The target is a WhiB family transcriptional regulator from Streptomyces, or possibly one domain of it. The site is a mostly helical surface, with a little loop, where arginines lie among nonpolar side chains.

Target sequence: MDPRGISTDKTPDWRWRAACAGLGDEMFPDPRDAEGNKRAQRVCLLCPVRAECLGDALAEEGGRAKDNRFGVRGGLTASQRHRMYLSRLLEARTTA

The starting binder is a 117-residue nanobody: QVQLQESGGGLVQAGGSLRLSCAASGSTSNLLTMGWYRQAPGKQRELVAVIIKEDPVYADSVKGRFTISRDNAKNTVYLQMDSLRPEDTAVYYCNALTVGNYSVNYWGQGTQVTVSS

The two are predicted to dock like this:
């Protein structure tokens, strides 16, 4: 029985509304496949839960190196998410 | 809270051009993406173009005809629409995504573009 509030084998509600639901590997193109990345981005950019997807990816990834981030999430490639993380880290240092 | 104001829509003949503008105001320091979506009556909303920082992504149907650009000093995104076709007739909506403690989508009220034969 799945206990309430534990995110184990259950997909959160926003994932069932995602435009990429059921697309599988298409959301994980080879990083060198520029057209594959653009196709995945077009799917994510239309997604009604794009903000939730991006937030989840950033929280899950934390301070991971670029090579340990995967797929297109929230409309951004792994490289774009890593650059955003580095930019936000720099801003936190200069304002703190 | 971010407010988005679209302008530049109107009626134009096929083959003509329009330039849409969307100015963002309010808490704009965390804007990540800005872009344009469109919806014709009875159809689903579709992507037109989104700019991620300086990297644009276009729908296949507008590639080569529309150009998105961003003026970060004015927090404004532009959509230059050339070689317009009747199929481009829709309400065009500005969209912005902010990233802070939470990621939030904001939408404009829309501007009508009508392309006549």
């Amino acid at each position: 029985m799945d206990p309430r509030g534990i995110s184990t084998d259950k997909t959160p509600d926003w994932r069932w509304r995602a435009a990429c639901a059921g697309l599988g590997d298409e959301m994980f193109p080879d990083p060198r496949d520029a057209e594959g990345n653009k196709r995945a981005q077009r799917v994510c950019l239309l997604c009604p839960v794009r903000a939730e997807c991006l937030g989840d990816a950033l929280a899950e990834e934390g301070g991971r190196a670029k090579d340990n981030r995967f797929g297109v999430r929230g409309g951004l490639t792994a490289s774009q998410r890593h650059r955003m993380y580095l930019s936000r880290l720099l801003e936190a240092r200069t304002t703190a | 809270q971010v407010q988005l104001q679209e302008s530049g829509g109107g009626l134009v003949q096929a083959g003509g051009s329009l330039r849409l503008s969307c100015a963002a105001s309010g808490s704009t320091s965390n804007l990540l993406t800005m872009g344009w979506y469109r919806q014709a009556p009875g159809k689903q909303r579709e992507l037109v173009a989104v700019i991620i920082k300086e990297d644009p992504v276009y729908a296949d149907s507008v590639k080569g005809r529309f150009t998105i650009s961003r003026d970060n000093a004015k927090n404004t995104v532009y959509l230059q629409m050339d070689s317009l076709r009747p199929e481009d007739t829709a309400v065009y909506y500005c969209n912005a995504l902010t990233v802070g403690n939470y990621s939030v989508n904001y939408w404009g009220q829309g501007t009508q573009v009508t392309v006549s034969s």

All structures and outcomes here are computed, not measured. Numbering is sequential along each chain, not by an antibody scheme, and every change is in the binder.

At the outset, the binder's framework and CDR2 cover target Arg42 and Leu45, with CDR2 also reaching Gln80 and Arg83. CDR1 and CDR3 meet target Arg50 and Met84, and CDR3 extends to Ala51 and Arg88. Each round modifies the incumbent, the best design so far.

Round 1 makes Gly100Trp in CDR3, where the glycine's contact is a backbone hydrogen bond to target Arg88. Carrying it, the nanobody probably binds no differently, and the starting design stays. The tryptophan lies against target Met84 and Arg88, but the backbone bond is gone, so one contact may simply replace another.

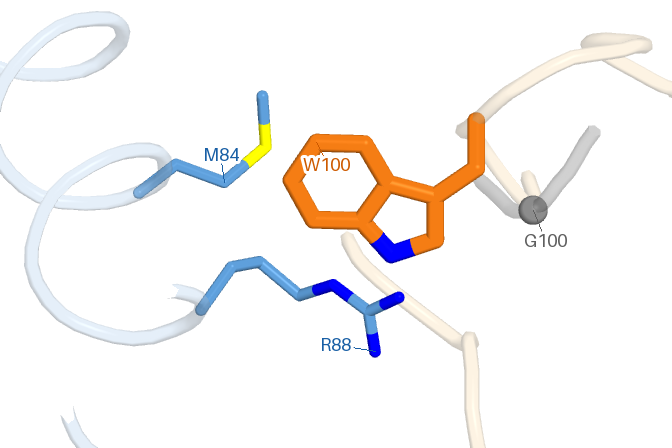
Gly100Trp beside target Met84 and Arg88, with the old residue gray, the new one orange and the target's residues blue. Here and below, any dashes link polar atoms that lie close in one sampled model; only those that persist from model to model count as bonds in the text.

Round 2 tries Ala59Glu in CDR2, where alanine only grazes target Arg42. The predicted complex is no tighter or looser, and the change is dropped. Glutamate also just brushes Arg42, forming no salt bridge despite the opposite charge.

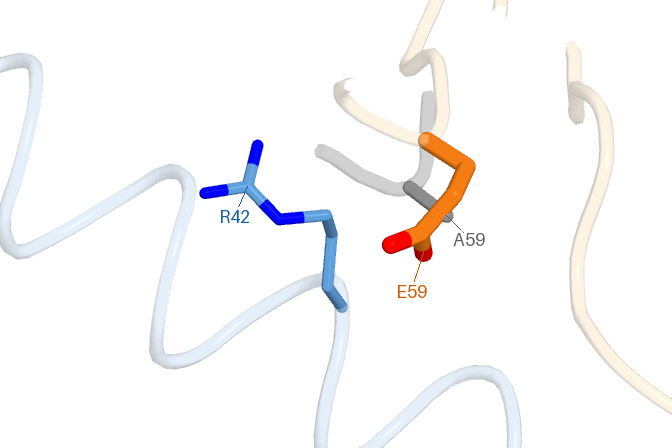
Ala59Glu beside target Arg42.

Round 3 is Ile52Tyr/Tyr58Trp in CDR2. The isoleucine rests on target Leu76 and Gln80, and the original tyrosine's backbone bonds to target Arg42. When the pair is introduced, predicted binding holds steady, and the incumbent stays. Binder Tyr52 keeps the packing and adds hydrogen bonds to the target backbone at Gln80 and Met84, to no evident benefit. Binder Trp58 retains the main-chain bond, which needs no particular side chain.

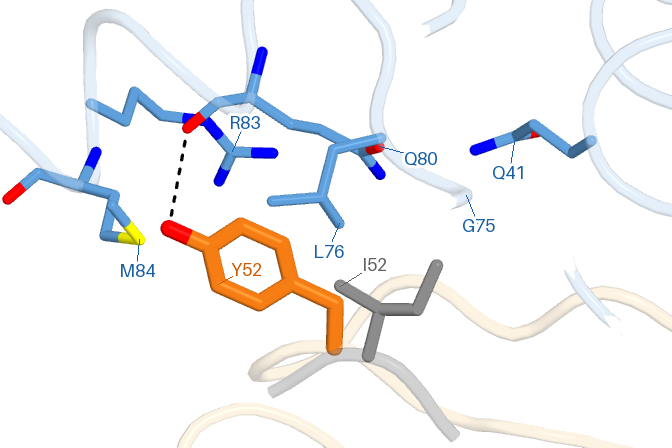
Ile52Tyr among target Leu76, Gln80, Arg83 and Met84.

Round 4 combines Ile52Thr/Ala59Leu/Leu97Ile/Gly100Ile. On the target, the old residues meet Leu76 and Gln80, the edge of Arg42, Arg50 and Ala51, and Arg88, respectively. The model gives impaired binding, and the set is discarded. The variant cannot be placed reliably, so contacts cannot tell us which change is responsible.

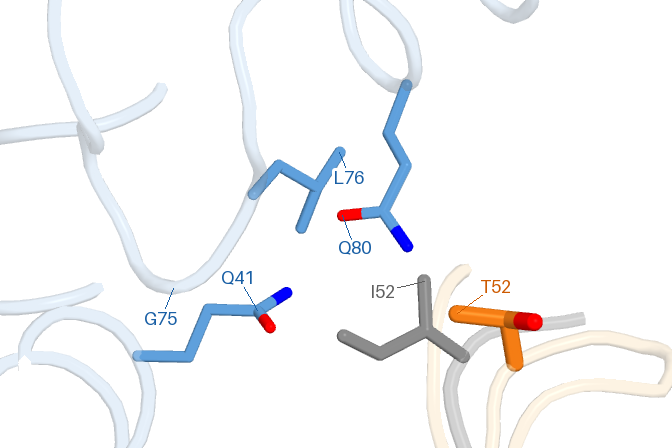
Ile52Thr, laid onto the earlier design's pose, near target Gln41, Leu76 and Gln80.

Round 5 puts Gly100Asp at the glycine whose backbone bonds to target Arg88. Variant and incumbent are predicted to bind alike, so glycine stays. Aspartate keeps that bond without forming a salt bridge, suggesting that its charge goes unused.

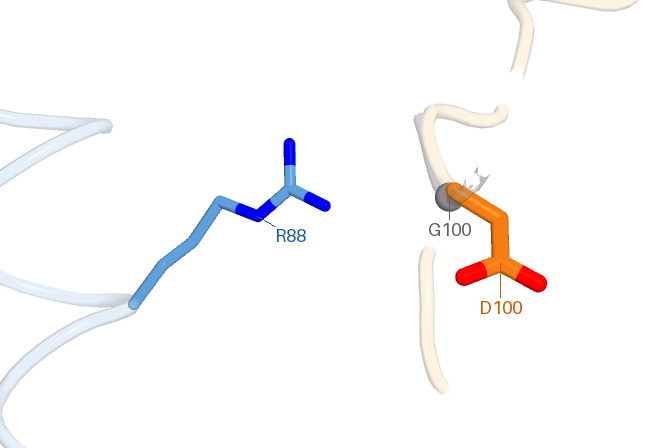
Gly100Asp beside target Arg88.

Round 6 makes Asn95Tyr/Leu97Gln in CDR3. The asparagine hydrogen-bonds to target Arg50, while the leucine lies against target Arg50 and Ala51. Carrying both, the nanobody is predicted to be a far weaker binder, and neither is kept. No trustworthy arrangement of the complex emerges. Making a packing residue polar could be costly, but this round cannot separate the two changes.

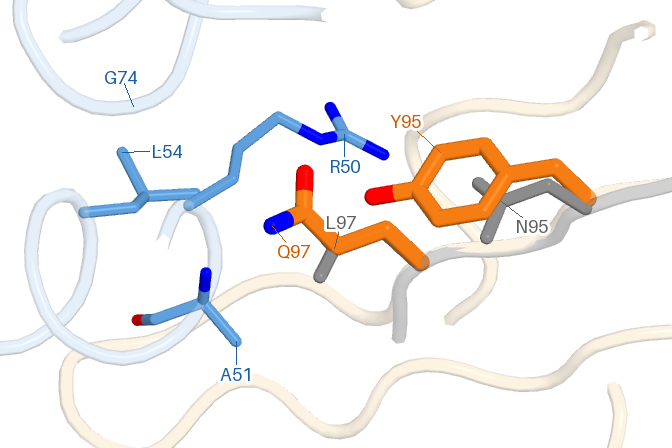
Asn95Tyr/Leu97Gln, laid onto the earlier design's pose, near target Arg50, Ala51 and Leu54.

Round 7 is Tyr58Phe/Asn105Asp. The tyrosine bonds through its backbone to target Arg42, and the CDR3 asparagine skims target Arg50 and Ala51. The modelled complex is about as tight as before, so the incumbent stands. The backbone bond survives, and binder Asp105 forms a salt bridge with target Arg50. Binder Thr33 and Leu97 lose hold of that arginine, however, which may cancel the gain.

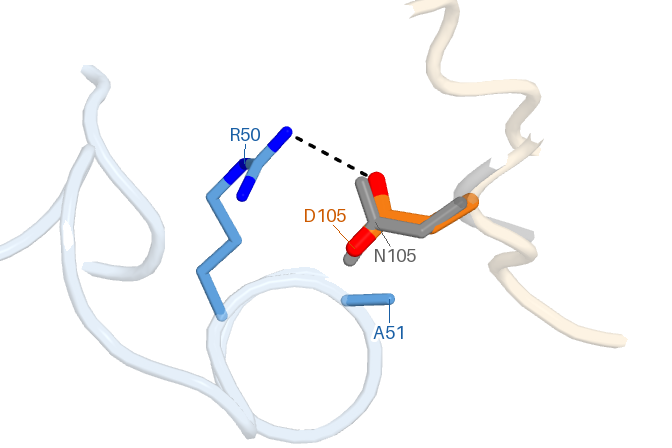
Asn105Asp beside target Arg50 and Ala51.

Round 8 tries Leu32Val/Ser103Pro. The CDR1 leucine sits on target Leu76 and Met84, and the CDR3 serine on target Ala51. With these introduced, predicted binding improves, and the variant becomes the incumbent. Valine keeps the leucine's partners, while proline reaches target Gly55 as well as Ala51. Its ring may fit closely over these small helix residues and stiffen the loop, though either change could account for the gain.

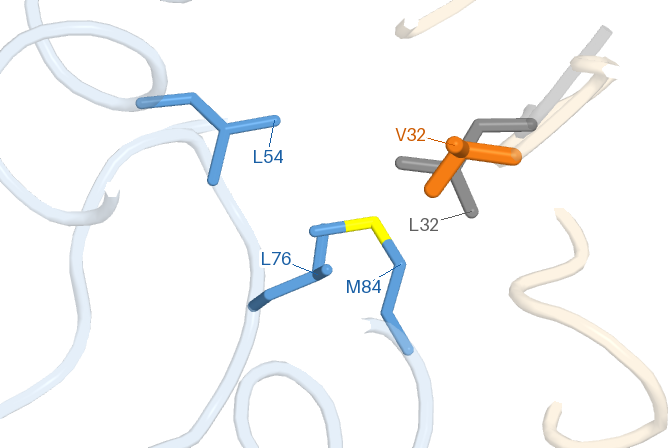
Leu32Val among target Leu54, Leu76 and Met84.

Round 9 makes Val57Glu in CDR2, where valine nestles against target Gln41 and Leu45. The computed result is severely impaired binding, and valine stays. There is no dependable pose to inspect. The likely trouble is that a carboxylate pressed against leucine must shed water with little in return, even with basic residues nearby.

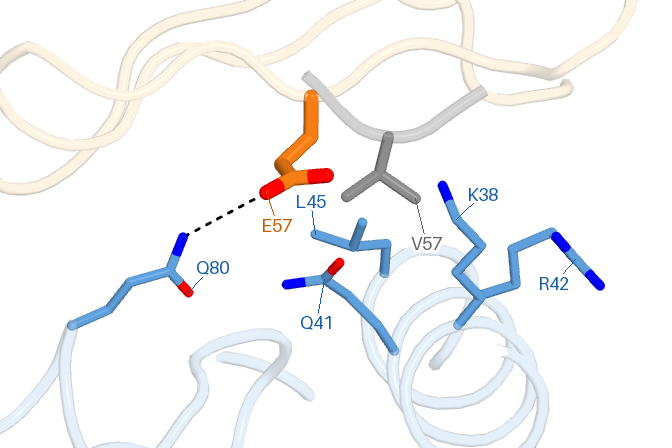
Val57Glu among target Lys38, Gln41, Arg42 and Leu45.

Round 10 combines Ile52Val/Tyr58Ala/Val99Ile/Pro103Ile. In order, the old residues contact target Leu76 and Gln80, Arg42, Met84, and Ala51 and Gly55. Set against the incumbent, the variant is expected to bind the same and is not adopted. Binder Val52 adds target Leu45, binder Ile99 adds target Arg88, and binder Ile103 trades target Gly55 for Leu54. Even alanine preserves the backbone bond at binder position 58, so the ring there looks dispensable.

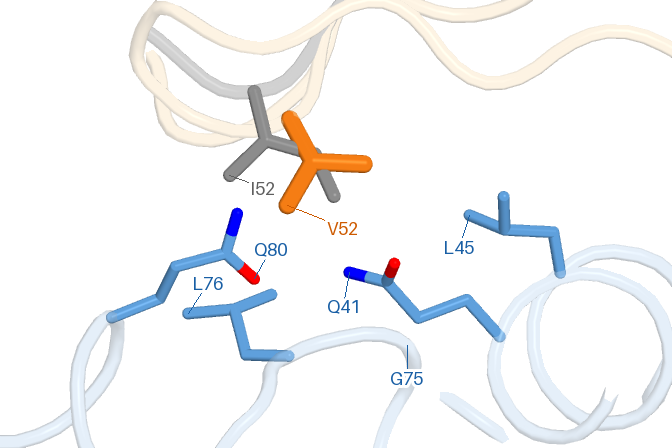
Ile52Val among target Leu45, Leu76 and Gln80.

Round 11 is Lys53Met in CDR2, where lysine hardly reaches target Ser87. Carrying methionine, the nanobody is a stronger binder in the prediction and takes over as incumbent. The new side chain lies across target Gln80, Arg83 and Met84, while binder Ile52 shifts from target Gln80 to Gln41 and Leu45. Methionine plausibly suits the nonpolar stems of those helix side chains, and it also removes a positive charge near an arginine.

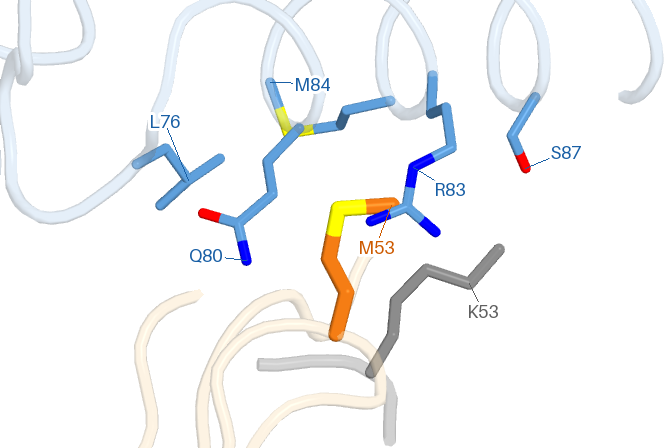
Lys53Met among target Gln80, Arg83, Met84 and Ser87.

Round 12 tries Ile52Thr/Pro103Val. The isoleucine now contacts target Gln41, Leu45 and Leu76, and the proline covers target Ala51, Leu54 and Gly55. The complex is predicted to be looser, and the incumbent remains. Threonine touches target Leu76 and Gln80 but gives up Gln41 and Leu45, and valine misses Gly55. Binder Thr33 and Leu97 also release target Arg50. Poorer packing is a reasonable explanation, though neither change is tested alone.

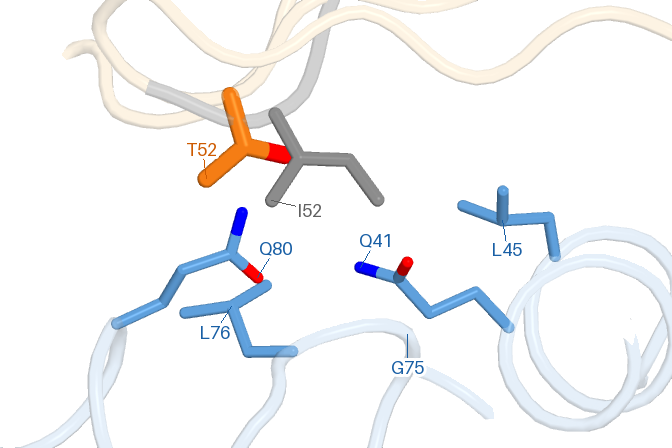
Ile52Thr among target Gln41, Leu45, Leu76 and Gln80.

Round 13 makes Asn95Tyr alone, at the asparagine bonded to target Arg50. When it enters the incumbent, computed binding holds steady, so it is not retained. Tyrosine both bonds to and leans on the arginine, but binder Thr33 loses its own bond there, perhaps an even trade. This points to Leu97Gln, or the pairing, as the problem in round 6, although the background has since changed.

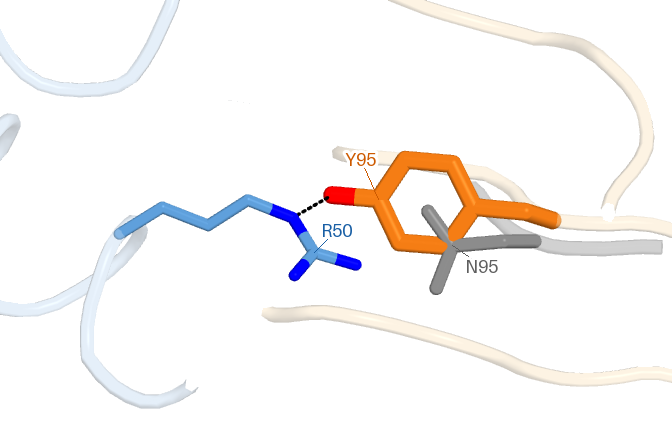
Asn95Tyr beside target Arg50.

Round 14 combines Thr33Asp/Asn95Tyr/Gly100His/Asn105Gln. The threonine and both asparagines currently hydrogen-bond to target Arg50, and the glycine backbone to target Arg88. The model gives improved binding, and the whole set is carried forward. Binder Asp33 forms a salt bridge with target Arg50, and binder Tyr95 hydrogen-bonds to it. The histidine keeps the backbone bond, the glutamine settles on target Ala51, and binder Lys63 gains a salt bridge with target Glu35. Charge pairing at Arg50 is an attractive explanation, but Thr33Asp is never isolated.

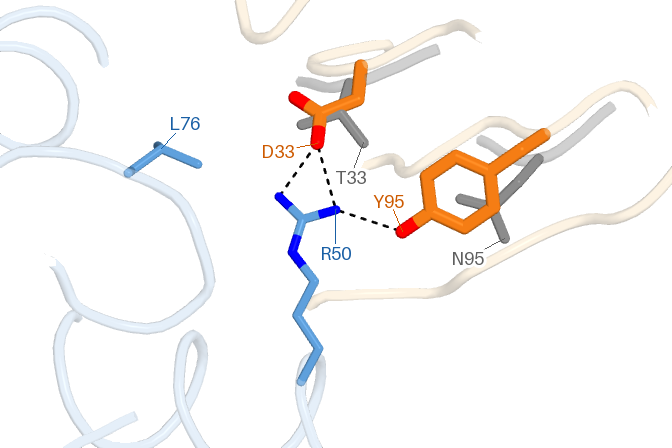
Thr33Asp/Asn95Tyr near target Arg50 and Leu76.

Round 15 is Glu54Val/Tyr58Arg/Leu97Asn/Tyr102Arg. The glutamate pairs with target Arg83, binder Tyr58 has its backbone bond to target Arg42, the leucine rests on target Leu54, and binder Tyr102 skims target Ala51, Glu52 and Gly55. Compared with the incumbent, the variant is expected to bind more weakly and is set aside. The backbone bond persists, but the salt bridge disappears, asparagine makes only glancing contact, and binder Arg102 finds no lasting partner. Those losses may all contribute, as may adding arginines opposite a basic surface.

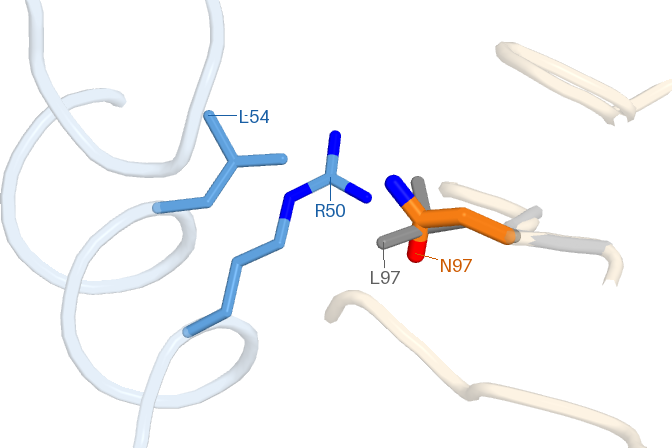
Leu97Asn near target Arg50 and Leu54.

Round 16 tries His100Tyr/Pro103Leu. The histidine backbone bonds to target Arg88, and the proline covers target Ala51, Leu54 and Gly55. Carrying the pair, the nanobody is predicted to be a weaker binder, so the incumbent stays. Tyrosine preserves the bond, while leucine loses target Gly55. Since binder position 100 tolerates other single changes, the proline is the likelier loss, though its replacement in round 10, amid other changes, has no net cost.

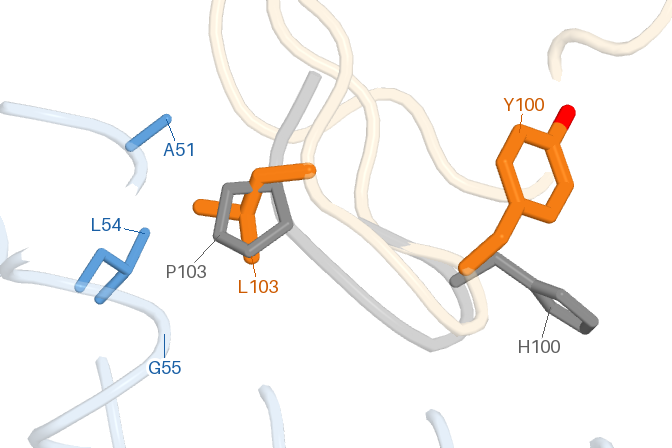
His100Tyr/Pro103Leu with target Ala51, Leu54 and Gly55.

Round 17 makes Tyr95Val, at the tyrosine that hydrogen-bonds to target Arg50. The modelled complex is looser, and tyrosine is kept. Valine makes no consistent contact with the target. Asparagine and tyrosine can both bond to the arginine and fare alike in round 13, so a polar group within reach seems to matter more than bulk.

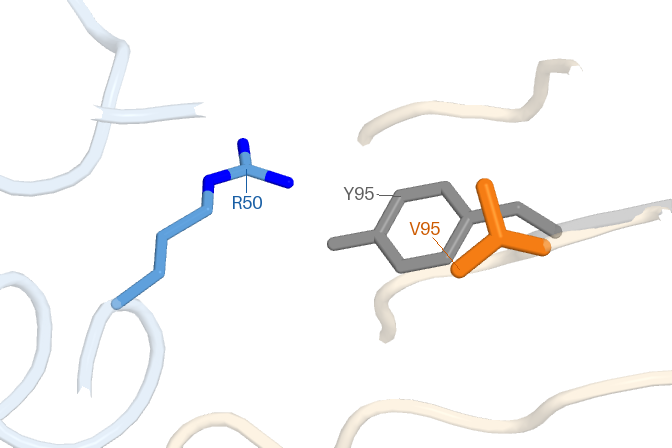
Tyr95Val beside target Arg50.

Round 18 combines Asp33Ser/Tyr95Asn/Tyr102Phe/Pro103Asp. Binder Asp33 and Tyr95 hold target Arg50, while binder Tyr102 grazes, and Pro103 covers, the target helix around Ala51 and Gly55. When these changes are introduced, predicted binding declines, and none is kept. Serine offers a hydrogen bond in place of the salt bridge, and asparagine scarcely reaches the arginine. Phenylalanine brushes target Ile6, and the new aspartate contacts only target Ala51. A slacker grip on Arg50 and reduced helix packing could both be involved.

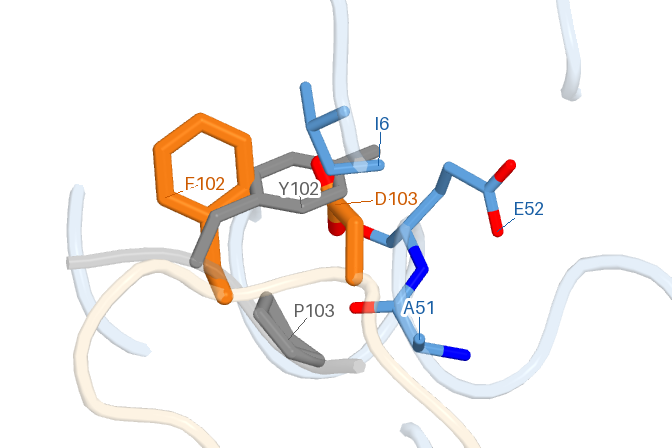
Tyr102Phe/Pro103Asp near target Ile6, Ala51 and Glu52, with the old binder laid onto the new pose.

The best design overall is the one from round 14, carrying Leu32Val/Thr33Asp/Lys53Met/Asn95Tyr/Gly100His/Ser103Pro/Asn105Gln. It is predicted to bind far better than the start, with moderate confidence in the modelled interface.

Final sequence: QVQLQESGGGLVQAGGSLRLSCAASGSTSNLVDMGWYRQAPGKQRELVAVIIMEDPVYADSVKGRFTISRDNAKNTVYLQMDSLRPEDTAVYYCYALTVHNYPVQYWGQGTQVTVSS

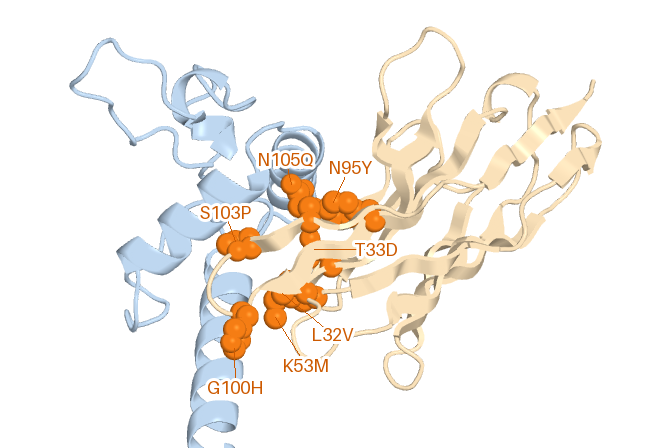
The whole final complex, with the target pale blue, the binder pale orange and side chains that differ from the start as orange spheres.

For this target, the predictions favor nonpolar packing combined with well-placed partners for its arginines. Target Leu45 is covered by binder Tyr37, Leu47, Val50, Ile52 and Val57. Methionine at binder position 53, against target Gln80 and Arg83, is the one gain traced to a single change. In CDR3, the favored design has leucine at 97 on target Leu54 and proline at 103 over target Ala51, Leu54 and Gly55. Target Arg50 appears best served by an acid at binder position 33 and a hydrogen-bonding side chain at 95, while binder Glu54 and Lys63 pair with target Arg83 and Glu35. Binder positions 58 and 100 work mainly through their backbones and accept varied side chains.

The predictions argue most directly against glutamate at binder position 57 and valine at 95. Less certainly, because these come with other changes, they disfavor threonine at 52, polar amides at 97 and added arginines. Acids at 59 or 100 bring no predicted benefit: even on this basic surface, a negative charge seems to help only where it reaches an arginine without displacing that arginine's other partners.